Interviewer: What are the two sequences we are starting from?

Designer: The target is dichloromethane dehalogenase, a bacterial enzyme that breaks down dichloromethane; the stretch used here may be only one domain of it.
Target sequence: MKLIIANKNYSTWSLRGWLVLRGFDIDFEEVDLDLFTDAFYTEVGKHSGAGKVPVLVDGDVAVWDSLAICEYVNEQYLNGKGWPEGVAQRAKARTLSAEMHSGFTTLRGEMPMNIRARRNVSASDACLKDIARIDEIWTEQMAQFGDKGGWLFGDFSIADVMYAPVALRFLTYGVSVSAEAQRYMEKVLGSVAMKQWIQESKLNTVVVPQGEVGTDVAE
Starting binder, a 64-residue minibinder: MTKEEAIDAYIALQQFVDRLDEALRKLEAEGFSEATEEPRKTLNALKEIQIALMEMGGFDELFL

In silico complex, binder last:
Amino acid sequence: MKLIIANKNYSTWSLRGWLVLRGFDIDFEEVDLDLFTDAFYTEVGKHSGAGKVPVLVDGDVAVWDSLAICEYVNEQYLNGKGWPEGVAQRAKARTLSAEMHSGFTTLRGEMPMNIRARRNVSASDACLKDIARIDEIWTEQMAQFGDKGGWLFGDFSIADVMYAPVALRFLTYGVSVSAEAQRYMEKVLGSVAMKQWIQESKLNTVVVPQGEVGTDVAE
Amino acid sequence: MTKEEAIDAYIALQQFVDRLDEALRKLEAEGFSEATEEPRKTLNALKEIQIALMEMGGFDELFL
């Protein structure tokens, strides 16, 4: 099984496709490309009409959307264990994942993932609203499940795969959250898979100017 | 506007937004928060233009 991703420092979509595989200890071949190059558009175009990363290629099957990849992996390799047990918890996990997948546009634009950077940026009112909603979600879930494994639904799930990139955004831009949300952020950033991604993201030093937001935090 | 033009415009605008934001933060730290209210509205409006430039440059879904 092959996963086509882009530069690990910048691409949150690539991280989600990677994290559902690595976070559930699934073997795969990784194809890592540089964003906005001819090689990137050529390789992605072989497998996806959408022209986007990540792309999972599993034999004759190609899946090109991070949440669709998560559901494919859940069915084919995880025997349904990628989501929480119980109808209510599983429905909420899917609902929160869909909210992350389709929303938070202002946060995504104003605070793009940039793992190697620490930056000052003043969030707009709309961005602060997105941050407050994330904080509310993480706070509520940690209040219920923080002592039951520490992930959003206790055990690691696709909901955590979907929200994990936000922890990296908050780290880069110094976003303050509630104590319970901070517990979740620390759980995510301290996990084996996320530490590996962070370490590997430093191997490619190519700067993508459109991903460089804010001014450097003081020395 | 071509993708290349949108990317170039986005980068130039982001550099301006970053410098303006830094200047406004310094003024606020010096006690000029009332004077920065209208400039903050302008800065936020420029960020809305940047969203359109991301889409035109084709990097909103590859990157964010």

Interviewer: Where does the binder sit?

Designer: It has three helices. Helix 1 runs along target residues P209 to T215 and reaches N120 and S122. Helix 2 lies over G109, E110 and S122 to S124. Helix 3 and the chain end sit near target Y10 to W13, F36, K52, R108 and R169. Contacts and outcomes alike come from a structure prediction model's view of the interface; none is a lab measurement.

Interviewer: Round one makes three edits: Q to R at position 14, E to H at position 61 and F to I at position 63. Is the result a stronger binder than the working design?

Designer: In the starting binder, Q14 on helix 1 rests against target V213. On helix 3, E61 forms a salt bridge with target K52, and F63 packs against target Y10, Q210 and G211. The prediction is no, equivalent, so the working design stays as it is. R14 still touches V213 and H61 still touches K52, but the salt bridge is gone and I63 keeps only Q210. Binder I7 and Y10 gain contacts with Q210, which may offset some of that.

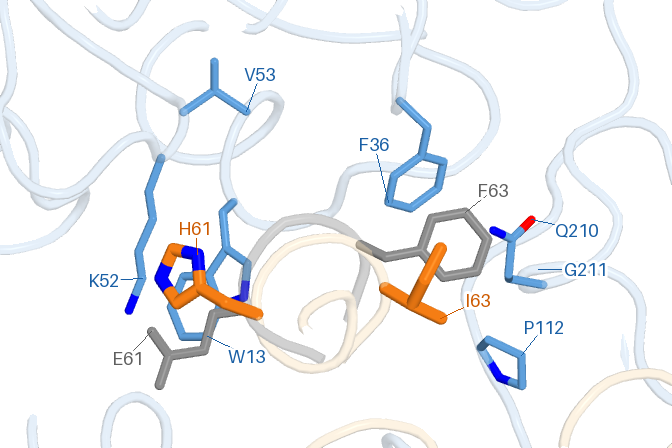
F63I and E61H in close-up, old side chains gray, new ones orange, and target residues including W13, K52, Q210 and G211 blue. In every panel, a dashed line is a polar contact in that particular model; a bond that most other predictions lack is treated as absent in the text.

Interviewer: Next, Q to R at position 14 alone. Does it enhance binding to the target?

Designer: The old glutamine's one contact is target V213. No, the edit is predicted to reduce binding, and it is dropped. R14 still packs against V213, while E61's backbone hydrogen bond to target W13 disappears. One possible reason is that a charged side chain suits a nonpolar valine less well than a neutral one does.

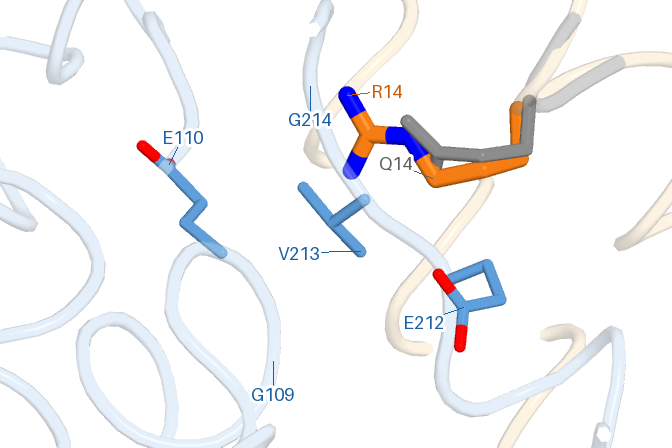
Q14R beside target residues G109, E110, E212, V213 and G214.

Interviewer: The third round changes three helix 3 residues: D to E at position 60, E to Q at position 61 and F to Y at position 63. Is that likely to strengthen binding?

Designer: D60 makes only slight contact with target W13. E61 has its salt bridge with K52, and F63 its packing on Y10, Q210 and G211. The prediction is that the trio probably weakens binding, so it is not kept. Q61 still packs on K52 and gains a hydrogen bond to the backbone of V53, but being neutral it cannot form the salt bridge. Y63 leaves target Y10 for P112 and bonds to the backbone of Q210. The loss of charge pairing may matter, though the round cannot say which edit is to blame.

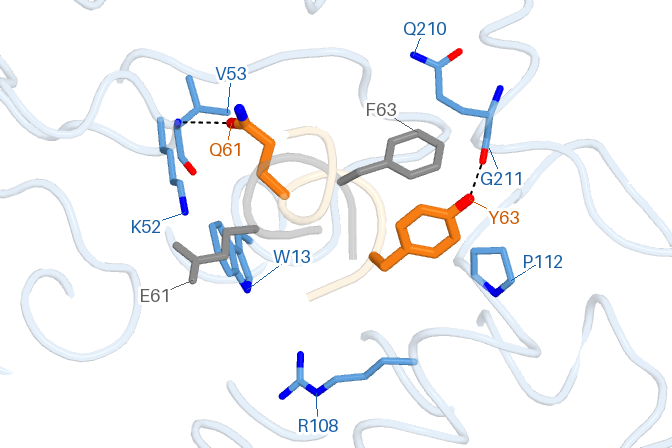
F63Y and E61Q near target residues W13, K52, V53, R108, P112, Q210 and G211.

Interviewer: Now D to T at position 18. Stronger than the working design?

Designer: D18, on helix 1, packs on target G214 and hydrogen-bonds to its backbone. The model says no, weaker, and the aspartate stays. T18 still packs on G214 but no longer makes the hydrogen bond, and that lost polar contact is the likely reason.

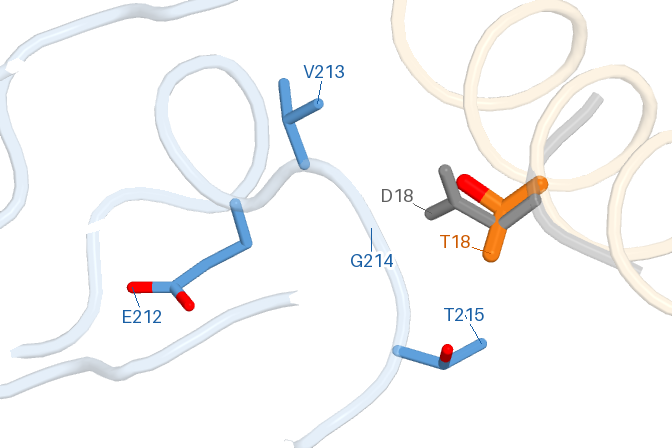
D18T beside target residues E212, V213, G214 and T215.

Interviewer: The next round has R to Y at position 40, L to Y at position 62 and L to G at position 64. Do they enhance binding?

Designer: R40, on helix 2, hydrogen-bonds to target S122. L62, on helix 3, only grazes a group that includes target L35, F36, F40 and V53. L64, at the chain end, packs on R108, and its backbone bonds to T12, R108 and R169. Yes, the trio is predicted to enhance binding, and all three edits carry forward. Y40 has little left to touch. Y62 now packs firmly on L35, F36, F40 and V53 and hydrogen-bonds to the backbone of G51. G64 keeps its backbone bonds and adds one to R16. An aromatic ring with a polar group seems well matched to that spot, but the three edits came together, so the credit is shared.

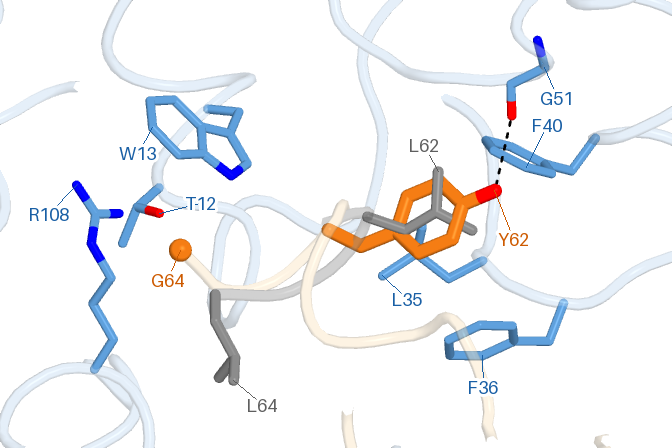
L62Y and L64G near target residues T12, W13, L35, F36, F40, G51 and R108.

Interviewer: From that new working design, I to G at position 11, Q to L at position 14 and Y to L at position 40. Likely to strengthen binding?

Designer: I11, on helix 1, packs on target P209 and Q210. Q14 rests on V213, and Y40 barely meets S122. The trio probably weakens binding, by the model's estimate, and is set aside. G11 and L40 hold no steady contact, while L14 still packs on V213. Glycine has no side chain to cover P209 and Q210, which could explain much of the loss, but the edits are not separated.

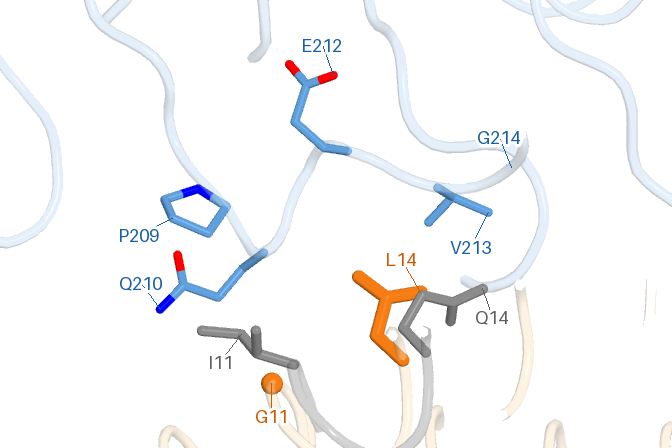
Q14L and I11G beside target residues P209, Q210, E212, V213 and G214.

Interviewer: A single edit now, F to L at position 63. Is it stronger than the working design?

Designer: Here F63 packs on target Y10, L35, Q210 and G211, with a backbone hydrogen bond to R169. The prediction is yes, stronger, so L63 joins the working design. It packs on just Y10 and Q210, but its backbone now pairs with T12. Elsewhere, I51 reaches G109 and the backbone of D60 bonds to W13. A less bulky, still nonpolar side chain may let the chain end settle better here.

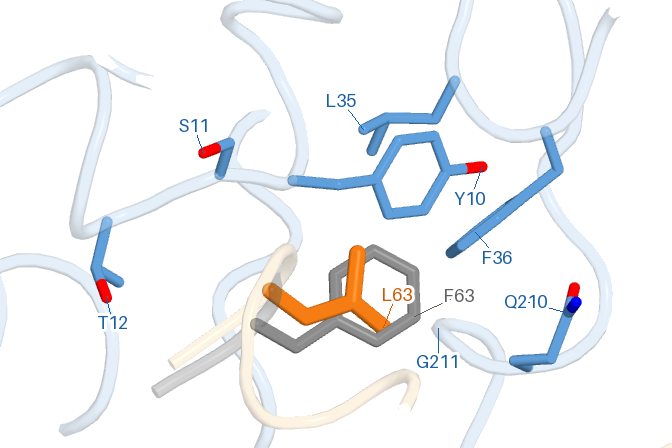
F63L near target residues Y10, S11, T12, L35, F36, Q210 and G211.

Interviewer: Q to R at position 14 again, in this new background. Does it enhance binding?

Designer: Q14 still sits against V213. No, it is predicted to reduce binding, and by a large margin; the glutamine stays. R14 touches V213 as before, but the backbone bonds from D60 to W13 and from Y62 to S11 vanish, and I51 shifts from G109 to T106. The added charge beside valine is again a plausible cause, though the contact at position 14 itself does not explain so large a drop.

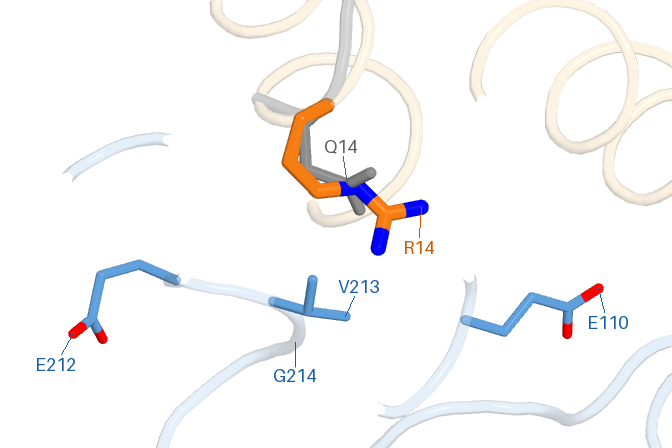
Q14R beside target residues E110, E212, V213 and G214.

Interviewer: What about R to Q at position 25? Likely to strengthen binding?

Designer: R25, on helix 1, packs on target N120 and hydrogen-bonds to T215. This one is probably neutral, the model suggests, so the arginine stays. Q25 gives up T215 but hydrogen-bonds to N120 and S122. Both side chains are polar and can serve these polar neighbors, which may be why little changes.

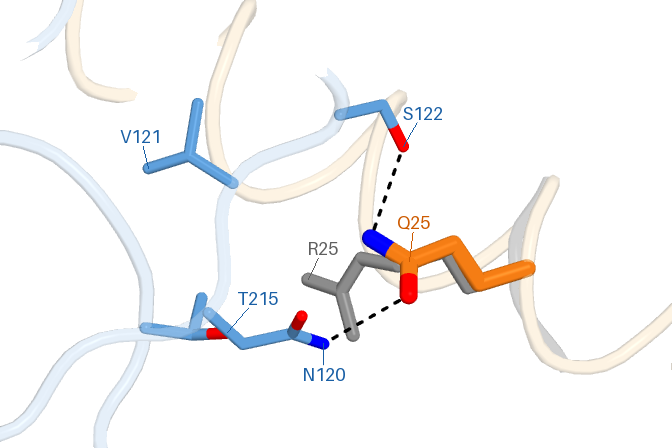
R25Q near target residues N120, V121, S122 and T215.

Interviewer: E to Y at position 61, on its own this time. A stronger binder?

Designer: E61 packs on target K52 and forms a salt bridge with it. The answer is no, weaker in the prediction, and the glutamate is retained. Y61 still packs on K52, and its backbone bonds to W13, but tyrosine carries no negative charge to pair with the lysine. That is the likeliest cost, alongside lost contacts from I51 and L63.

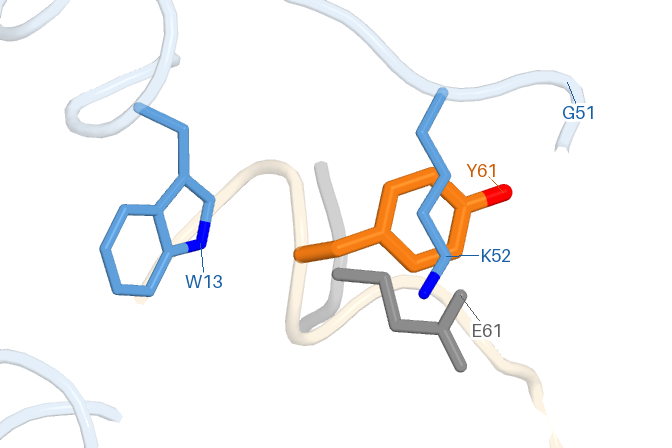
E61Y beside target residues W13, G51 and K52.

Interviewer: Then D to E at position 60 alone. Does it enhance binding?

Designer: D60's contact is a backbone hydrogen bond to target W13. No, binding is predicted to be unaltered, and the aspartate stays. E60 makes the same bond. Since the backbone makes it and the charge is unchanged, a longer side chain probably matters little.

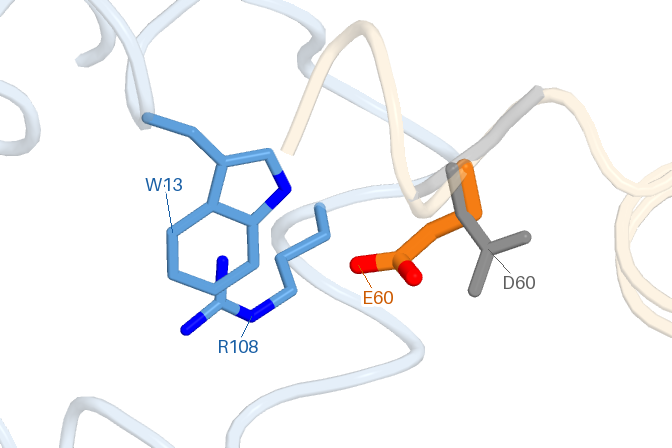
D60E near target residues W13 and R108.

Interviewer: Three edits again: Y to F at position 10, K to T at position 47 and G to N at position 64. Likely to strengthen binding?

Designer: The binder's own Y10, on helix 1, packs on target Q210. K47, on helix 2, has a salt bridge with E110 and a hydrogen bond to the backbone of S122. G64 makes backbone bonds to R108 and R169. Together the edits probably weaken binding, and the predicted loss is large, so none is kept. F10 still packs on Q210, and N64 even adds contacts with T12 and R108. T47 keeps only a hydrogen bond to E110. Losing the lysine's positive charge is a reasonable suspect, but not an isolated one.

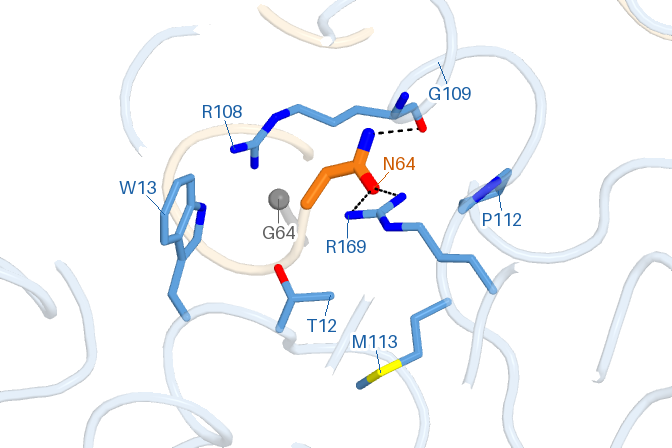
G64N near target residues T12, W13, R108, G109, P112, M113 and R169.

Interviewer: And D to S at position 18, K to E at position 47 and L to Y at position 63?

Designer: D18 bonds to the backbone of G214, K47 pairs with E110, and L63 packs on target Y10 and Q210 while its backbone pairs with T12. Compared with the working design, the trio is predicted to be far weaker, and it is rejected. The model cannot place any of the three new residues reliably, so there are no new contacts to read. E47 would put a negative charge near the negative E110, a likely source of repulsion, though the other two edits may contribute.

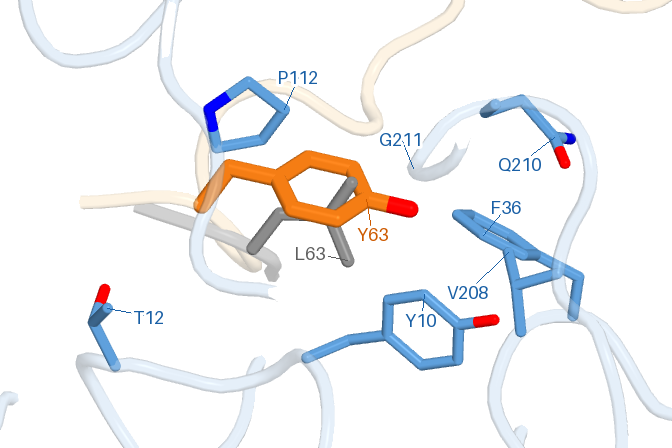
L63Y near target residues Y10, T12, F36, P112, V208, Q210 and G211.

Interviewer: M to E at position 54. Does it enhance binding?

Designer: M54, on helix 2, packs on target G109. No, the model expects it to reduce binding greatly, and the methionine stays. E54 hardly meets G109, and neighboring I51 loses its own contact there. A charged side chain probably suits this close, nonpolar packing poorly.

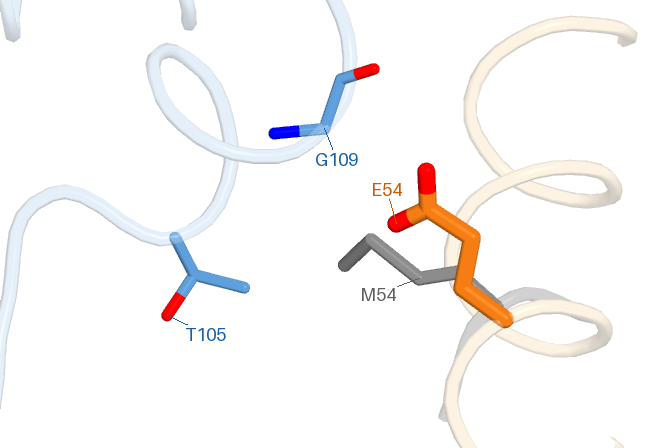
M54E beside target residues T105 and G109.

Interviewer: Finally for helix 3, Y to W at position 62. Likely to strengthen binding?

Designer: Y62 packs on target L35, F36 and F40, hydrogen-bonds to the backbone of G51, and has a backbone bond to S11. The edit probably weakens binding, according to the prediction, so the tyrosine stays. W62 packs on Y10, L35, F36 and Q210 but loses F40 and both hydrogen bonds. D60 takes over the salt bridge with K52 from E61. Tryptophan is aromatic too, but larger and without tyrosine's hydroxyl, which may be why it fits less well.

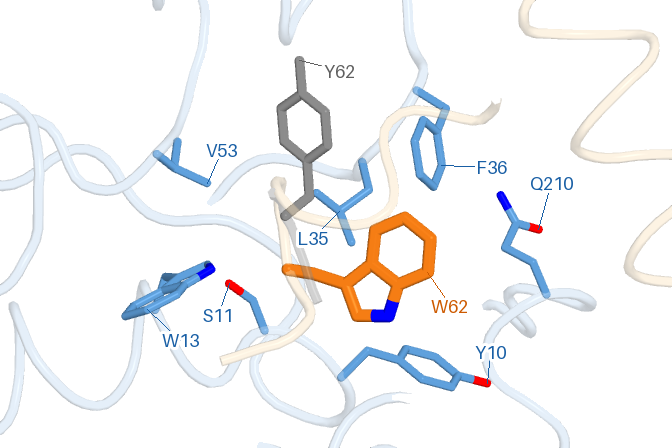
Y62W near target residues Y10, S11, W13, L35, F36, V53 and Q210.

Interviewer: So which design comes out best?

Designer: The one carrying R40Y, L62Y, L64G and F63L, predicted to bind far better than the starting binder.
Best design: MTKEEAIDAYIALQQFVDRLDEALRKLEAEGFSEATEEPYKTLNALKEIQIALMEMGGFDEYLG

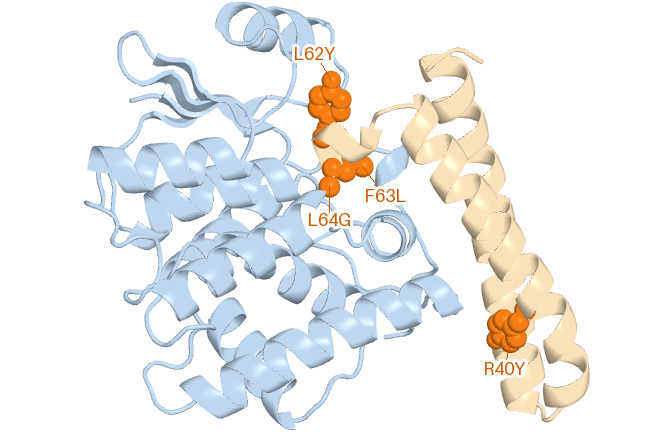
The whole final complex, target pale blue and binder pale orange, with the side chains that differ from the start as orange spheres.

Interviewer: What does this target want from a binder?

Designer: On helix 3, the predictions favor tyrosine at position 62, against L35, F36 and F40 with a polar partner at G51; tryptophan does worse. They favor leucine at 63, while tyrosine there appears only in losing combinations. At 61, a negative charge facing K52 looks useful: tyrosine alone costs binding, although histidine was tolerated in one combination. Position 60 accepts either acid.

On helix 2, they favor nonpolar M54 against G109 and warn against an acid there. A positive K47 facing E110 looks worth keeping, though its replacements were only tried alongside other edits.

On helix 1, they favor aspartate at 18 for the backbone of G214, and neutral glutamine at 14 beside V213, where arginine alone loses twice. I11 probably earns its place over P209 and Q210, with the same doubt about combined edits. Position 25 can be arginine or glutamine. Broadly, the predictions favor matching charge to K52 and E110, and keeping new charges away from V213 and G109.